The target is a thioesterase domain-containing protein.

Target sequence: MTQEKKEKILNRLNSWTTDNLGKTLDIVFTDVDDDSLTATMPVVPKVHQPYGILHGGASVALAETLGSCLSVIHVDLEKYAPVGTNINSNHLRAIRKGTVTGKARFIRKGTTLHVSEIEIRDEMGNLINHTTMTNTIMPKSKFE

Starting minibinder sequence: SRSPLVRVLERLAKKNPQHAVRVVANFATGGRYPPLEDIDPGKARRALARFLRSVRRKGATYRTIRREARRLLAELRS

Predicted starting complex, target first:
Amino acid sequence: MTQEKKEKILNRLNSWTTDNLGKTLDIVFTDVDDDSLTATMPVVPKVHQPYGILHGGASVALAETLGSCLSVIHVDLEKYAPVGTNINSNHLRAIRKGTVTGKARFIRKGTTLHVSEIEIRDEMGNLINHTTMTNTIMPKSKFE
Amino acid sequence: SRSPLVRVLERLAKKNPQHAVRVVANFATGGRYPPLEDIDPGKARRALARFLRSVRRKGATYRTIRREARRLLAELRS
């Protein structure tokens, strides 16, 4: 993938100007390649569960954001809509602070189905969350 | 007409400069980076300010952001 193509994609993904979950979580996309997408999320009090560790749901939200955006950048949105139909997540390590990095990559990139794997790691490189996600690639013209 | 990446980094630098430095480090390393937890806050703020000035002056291309991010990371490690 050329540097110019990476720039166009990252600017598109980071161009949110209205309130949404990705902005609320301060998710920033930092790299993209032919089959992968990378983003960061801060571990701060607003994403803690009540005992002060990163909420498992916040990890899943980062993973889903990455998996969905990875599919979105690989389909013609004038003709198709990626629809998340399954997400499975394992929380492997508790963390209280710092910044996590998520990387999504395709396990399968079919015409009607995308399966992606998302790994979320702490600043030491420890795996804190492992997620698989399925997106169904729905033709927009076929649902009425 | 600033790039969306620069706009996000400027916002984060005001809101949470320690996180902003980690985001910039991510650009330098492609998602692999060393622990930055013990960075002097004054050093981090100054390095981030130099990074943002340089990117604004030279143009906010992905190549420029990554190059300046590598410079920032090297500065913080010295």

The structures and effects described here come from a computer model and, however plausible, have not been checked by experiment.

The first mutant carries p.His19Tyr, in the binder's second helix, where histidine rests against target Pro42 and Thr99 and hydrogen bonds to the latter. The change is predicted to stabilize the complex greatly. Tyrosine hydrogen bonds to the backbone of target Asp26 and Thr40 and packs against both, along with Met41, Pro42 and Thr99. The longer side chain probably fills the site better while bringing a hydroxyl within reach of the backbone. This mutant becomes the parent.

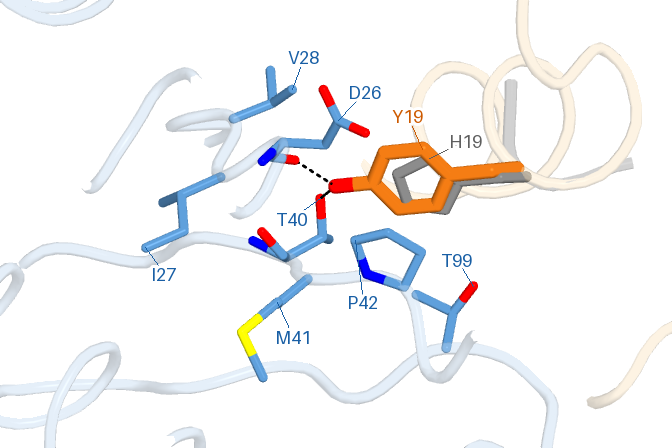
The p.His19Tyr site with target Asp26, Thr40, Pro42 and Thr99, showing the old side chain in gray, the new one in orange and target residues in blue. In every panel, a dashed line is a polar contact in that particular model; the text counts only contacts that most of the models share.

Next come p.Lys15Glu, p.Tyr19His, p.Val23Ile and p.Tyr33Ala. Besides Tyr19, these replace a lysine that forms a salt bridge with target Asp26, a valine lying on target Val28 and a loop tyrosine touching target Glu123. Binding is predicted to be far weaker, and the model cannot place the binder reliably. Undoing Tyr19 is a likely contributor, though the changes cannot be separated.

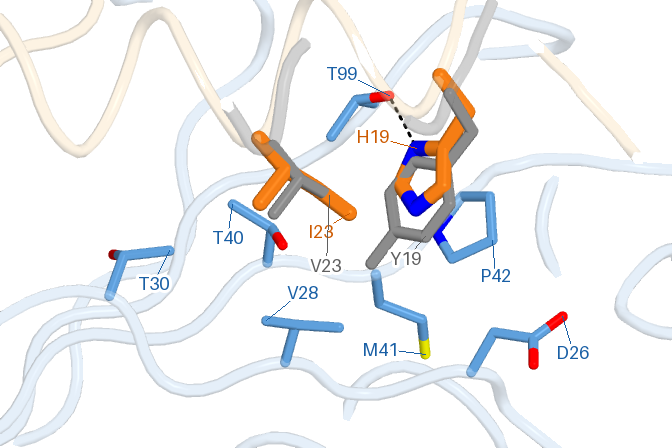
The p.Tyr19His and p.Val23Ile sites with target Asp26, Val28, Thr40 and Pro42.

A related mutant joins p.Tyr19His and p.Val23Ile to p.Tyr33Ile and p.Leu36Pro, whose original loop residues respectively touch and graze target Glu123. It too is predicted to bind much more weakly. With no dependable bound structure to inspect, the loss of Tyr19's hydrogen bonds is again a suspect.

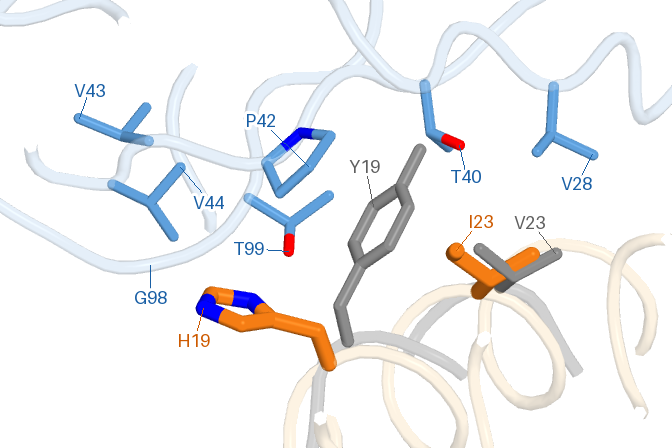
The p.Tyr19His and p.Val23Ile sites with target Val28, Thr40, Pro42 and Thr99.

The changes p.Phe27Ala, p.Gly30Trp, p.Tyr33Gly and p.Pro35Gly rework the end of the second helix and the following loop. Phe27 sits on target Thr30, Gly30 brushes target Asp31, Tyr33 meets target Glu123, and Pro35 has no lasting contact. Together they are predicted to destabilize the complex severely, leaving its arrangement uncertain. Lost aromatic packing, a bulky tryptophan and a floppier loop could each contribute.

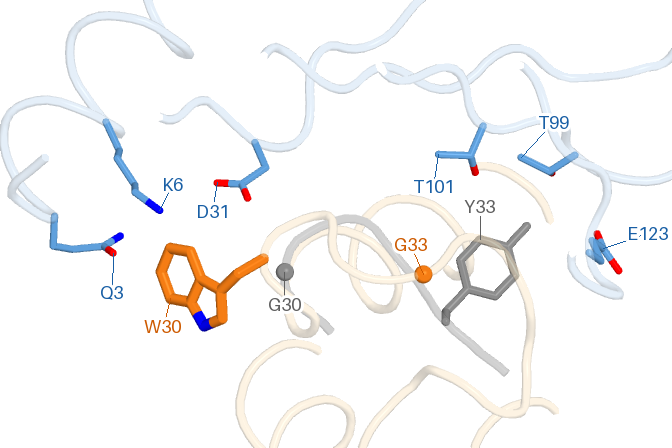
The p.Gly30Trp and p.Tyr33Gly sites with target Asp31, Thr99, Thr101 and Glu123.

The pair p.Lys15His and p.Tyr19Ala alters both the salt bridge to target Asp26 and the ring beside target Thr40. Much weaker binding is predicted, and the binder shifts position. His15 still hydrogen bonds to Asp26, but Ala19 reaches only target Pro42. A methyl group is probably too small to hold the helix where tyrosine does.

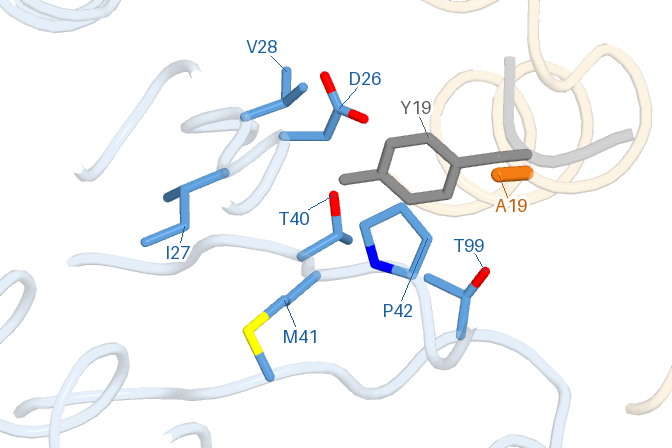
The p.Tyr19Ala site with target Asp26, Thr40, Met41 and Pro42.

Another mutant combines p.Arg22Asn and p.Tyr62Lys. Arg22 packs against target Thr99 and forms a salt bridge with Glu123. Tyr62, in the fourth helix, lies across target Gln3, Lys6, Glu7 and Leu10 and hydrogen bonds to Asp31. The complex is predicted to be far less stable. Asn22 hydrogen bonds to Thr99 and Glu123 but has no charge. Lys62 pairs with Asp31, yet packs only on Gln3 and comes near the positive Lys6. The new polar contacts apparently cannot repay what is lost.

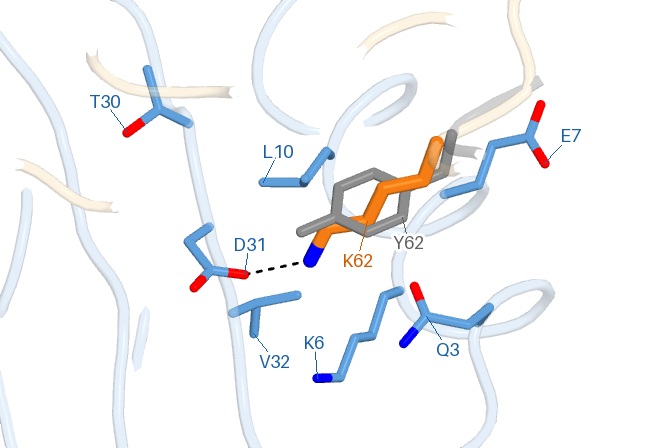
The p.Tyr62Lys site with target Gln3, Lys6, Glu7, Leu10 and Asp31.

On its own, p.Arg22Leu replaces the partner of target Thr99 and Glu123 with a hydrophobic residue. The mutant is predicted to bind far more weakly and finds no reliable position. Leucine cannot pair with a carboxylate, which suggests that arginine's charge and reach matter here.

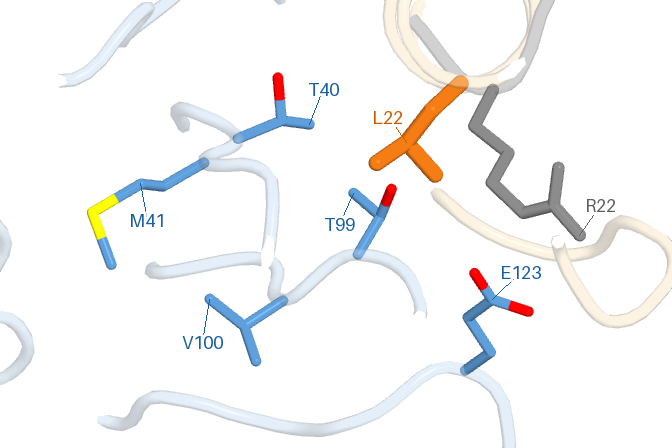
The p.Arg22Leu variant laid onto the parent's pose, with target Thr40, Thr99 and Glu123.

The next set is p.Lys15Arg, p.Asn16Gly, p.Tyr19Phe and p.Tyr33Met. In the parent, Lys15 pairs with target Asp26, Asn16 skims target Pro42 and Val44, Tyr19 bonds to the target's backbone, and Tyr33 touches target Glu123. The prediction is a sharply destabilized complex. Arg15 and Met33 preserve their predecessors' contacts, and Gly16 gives up little. Phe19, however, loses the tyrosine's contacts and rests on Val44 instead, so the missing hydroxyl is the likeliest cause.

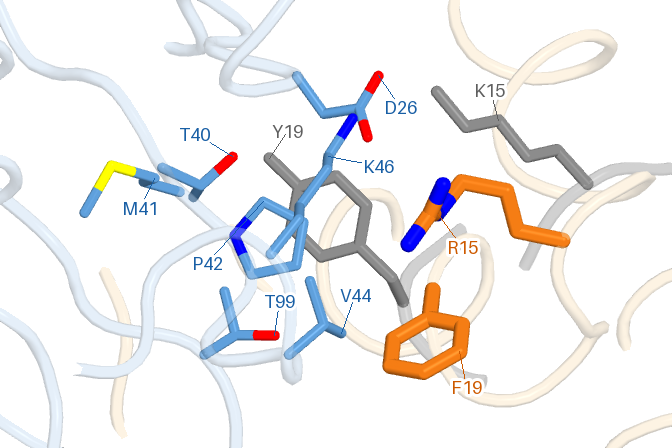
The p.Tyr19Phe and p.Lys15Arg sites with target Asp26, Thr40, Val44 and Lys46.

Spread across the binder are p.Ser3Asp, p.Val23Ile, p.Ala25Leu and p.Tyr62Arg. Ser3 grazes target Asn11, Val23 meets target Val28, Ala25 has no steady partner, and Tyr62 covers the target helix around Lys6. This mutant is predicted to bind much more weakly, with no trustworthy placement. Losing the ring at position 62 may be part of the reason.

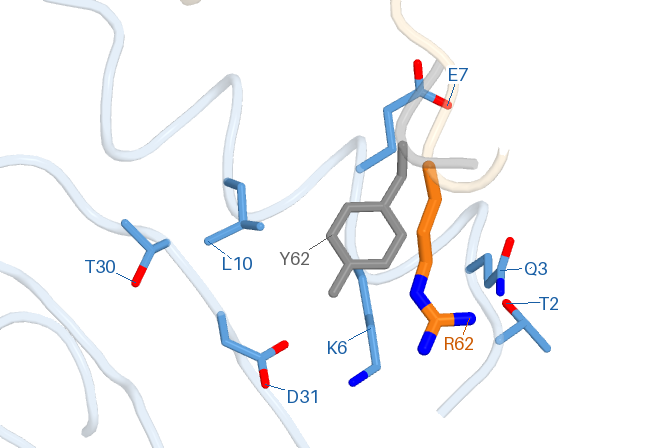
The p.Tyr62Arg variant laid onto the parent's pose, with target Gln3, Lys6, Glu7 and Asp31.

With p.Tyr19His, p.Tyr33Ala, p.Lys58Arg and p.Tyr62Arg, the tyrosines facing target Thr40, Glu123 and Leu10 all go, along with a lysine that makes no regular contact. These changes are predicted to destabilize the complex heavily. His19 hydrogen bonds to target Thr99 rather than the backbone, and Ala33 hardly reaches Glu123. Arg62 forms a salt bridge with target Asp31 but loses Leu10 and approaches Lys6. As with lysine there, charge looks like a poor trade for a ring.

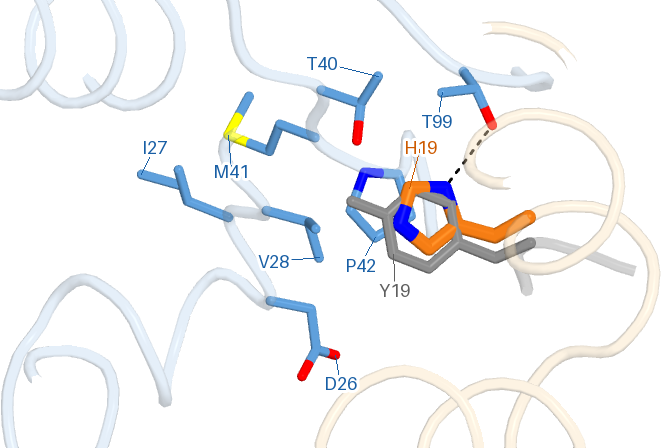
The p.Tyr19His site with target Asp26, Thr40, Met41, Pro42 and Thr99.

Near the binder's N terminus, p.Ser3Thr accompanies p.Leu5Met. Ser3 only brushes target Asn11, and Leu5, in the first helix, lightly touches target Asn11, Asn14 and Val28. Binding is predicted to weaken greatly, and the model settles on no clear arrangement. Such faint original contacts do not explain so large an effect.

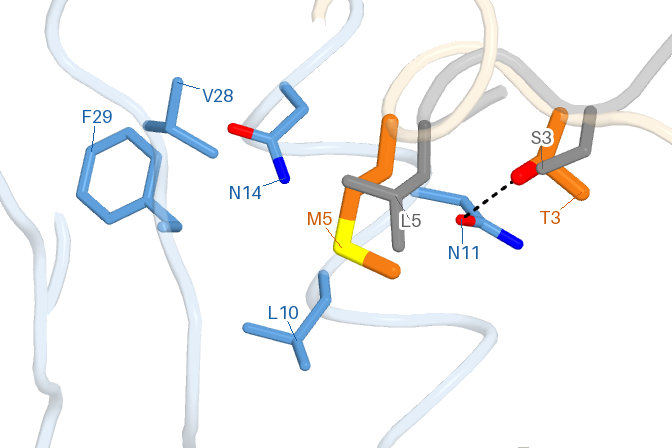
The p.Leu5Met and p.Ser3Thr sites with target Leu10, Asn11, Asn14 and Val28.

The single change p.Leu5Val shortens that same leucine beside target Asn11, Asn14 and Val28. It is predicted to destabilize the complex markedly, again without a reliable structure. Valine may simply be too short to reach the target.

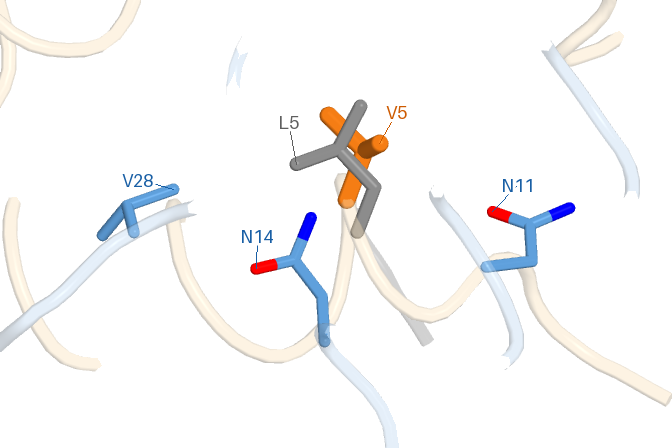
The p.Leu5Val variant laid onto the parent's pose, with target Asn11, Asn14 and Val28.

Pairing p.Ser3Thr with p.Leu5Ile revisits the two light contacts around target Asn11. This mutant is predicted to bind more tightly. Thr3 still only grazes Asn11, while Ile5 packs against target Leu10 and Asn11 and makes a backbone hydrogen bond with Asn11. The methionine mutant also has Thr3, so the difference between the two lies at position 5. Isoleucine, longer than valine and less flexible than methionine, seems to have a suitable shape. Both changes pass into the new parent.

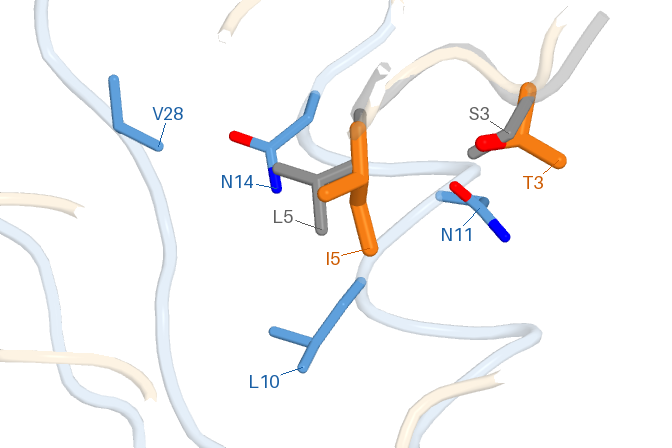
The p.Leu5Ile and p.Ser3Thr sites with target Leu10, Asn11, Asn14 and Val28.

The change p.Gly30Ala adds a methyl group to a loop residue that now just brushes target Thr101. A far less stable complex is predicted, with the binder's position in doubt. Contacts offer no explanation, but the loop may need a backbone conformation that glycine adopts most easily.

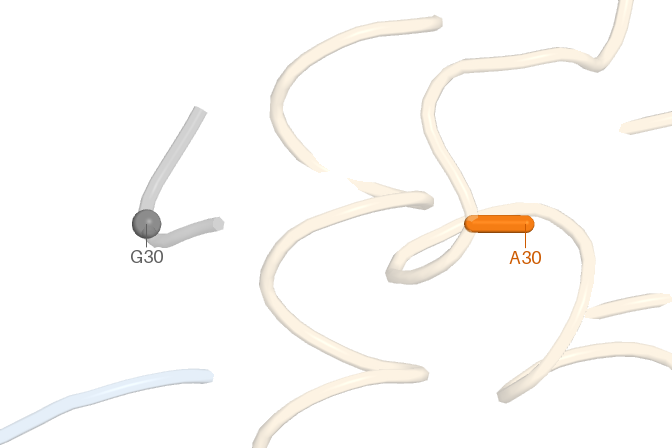
The p.Gly30Ala variant laid onto the parent's pose, with no target residue close enough to draw.

Next, p.Asn26His comes with p.Arg63Tyr. Asn26 hydrogen bonds to target Thr30 and Thr101 and packs on Thr30 and Thr40, while Arg63 skims target Gln3. The mutant is predicted to bind more weakly. His26 keeps the bond to Thr101 but not to Thr30, Tyr63 remains peripheral, and binder Ile5 loses its packing on Leu10 and Asn11. The compact amide may fit between the threonines better than a ring.

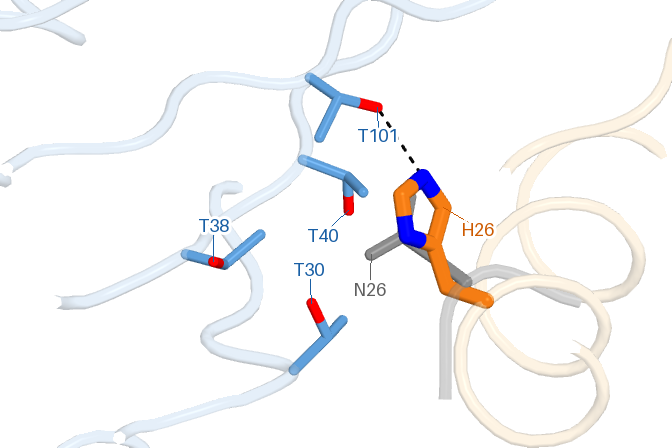
The p.Asn26His site with target Thr30, Thr38, Thr40 and Thr101.

Another combination is p.Thr3Ser, p.Lys15Glu, p.Arg32Leu and p.Tyr33Met. In this parent, Thr3 and Tyr33 only graze target Asn11 and Glu123, respectively, and Arg32 has no steady contact. Lys15 pairs with target Asp26 but also lies near the positive Lys46. The changes are predicted to stabilize the complex. Ser3 hydrogen bonds to Asn11, Met33 packs on target Thr99 and Glu123, and Ile5 gains target Asn14. Glu15 and Leu32 make no lasting contact. No single change can take the credit, but the Lys15 salt bridge appears dispensable, perhaps because repulsion from Lys46 offsets it. This mutant becomes the parent.

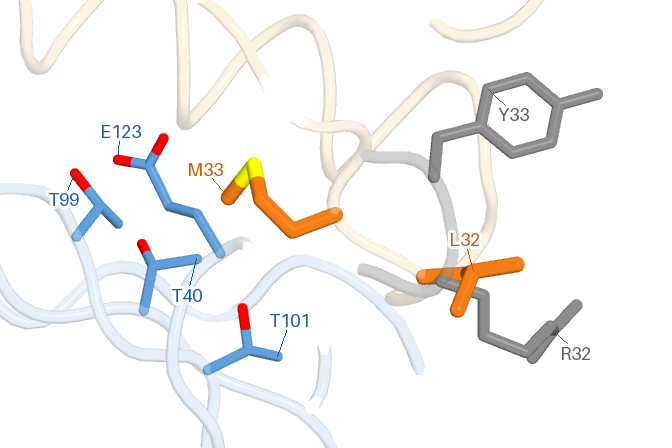
The p.Tyr33Met and p.Arg32Leu sites with target Thr40, Thr99, Thr101 and Glu123.

The changes p.Ser3Gly, p.Arg22Tyr, p.Thr61Val and p.Tyr62Phe replace residues that bond to target Asn11, pair with Glu123, brush Glu7 and bond to Asp31, respectively. Binding is predicted to be much weaker, and no convincing arrangement emerges. Each change removes a hydroxyl or a charge, so lost polar contacts are a plausible cause.

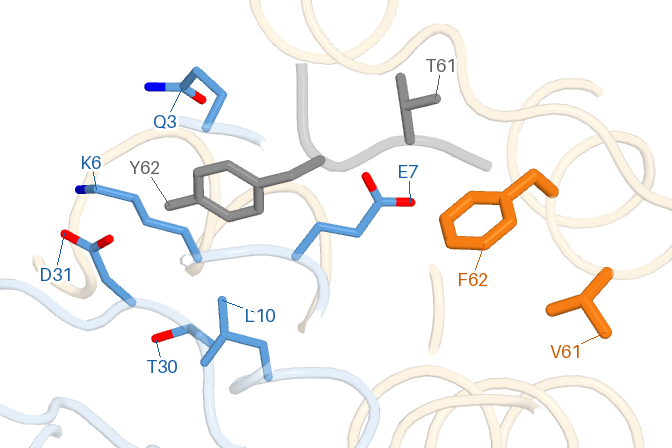
The p.Tyr62Phe and p.Thr61Val variant laid onto the parent's pose, with target Gln3, Lys6, Glu7 and Asp31.

The best design overall therefore carries p.Leu5Ile, p.Lys15Glu, p.His19Tyr, p.Arg32Leu and p.Tyr33Met. It is predicted to bind far more tightly than the starting design, through a confidently modelled interface.

Final sequence: SRSPIVRVLERLAKENPQYAVRVVANFATGGLMPPLEDIDPGKARRALARFLRSVRRKGATYRTIRREARRLLAELRS

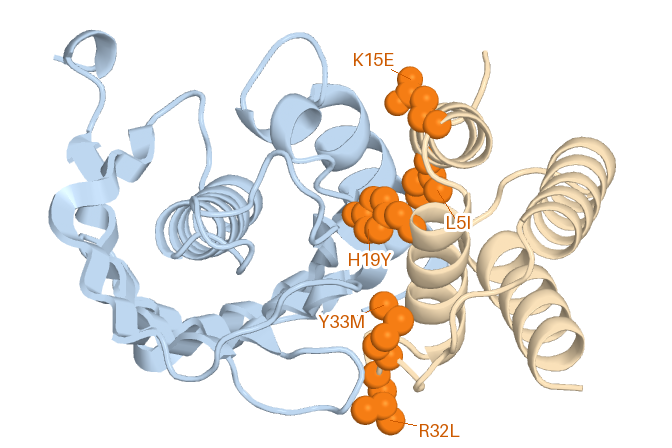
The whole final complex, with the target in pale blue, the binder in pale orange and side chains that differ from the start as orange spheres.

For this target, the predictions favor a second helix anchored by tyrosine at binder position 19, its ring against target Pro42 and Thr99 and its hydroxyl available to the backbone of Asp26 and Thr40. Along that helix, they favor arginine at 22 for target Glu123 and asparagine at 26 between target Thr30 and Thr101, while binder Val23 and Phe27 cover target Val28 and Thr30.

On the target's first helix, the preferred partners are isoleucine at binder position 5, against Leu10, Asn11 and Asn14, and tyrosine at 62, which also hydrogen bonds to Asp31, although that tyrosine is only ever replaced alongside other changes. Binder Ser3 and Met33 add contacts at the edges, and Arg11 supplies a salt bridge to target Asp26.

The predictions argue against shortening binder Tyr19 or removing its hydroxyl, losing the charge at 22, putting valine or methionine at 5, and giving Gly30 a side chain. More tentatively, they also disfavor a positive residue at 62, next to target Lys6.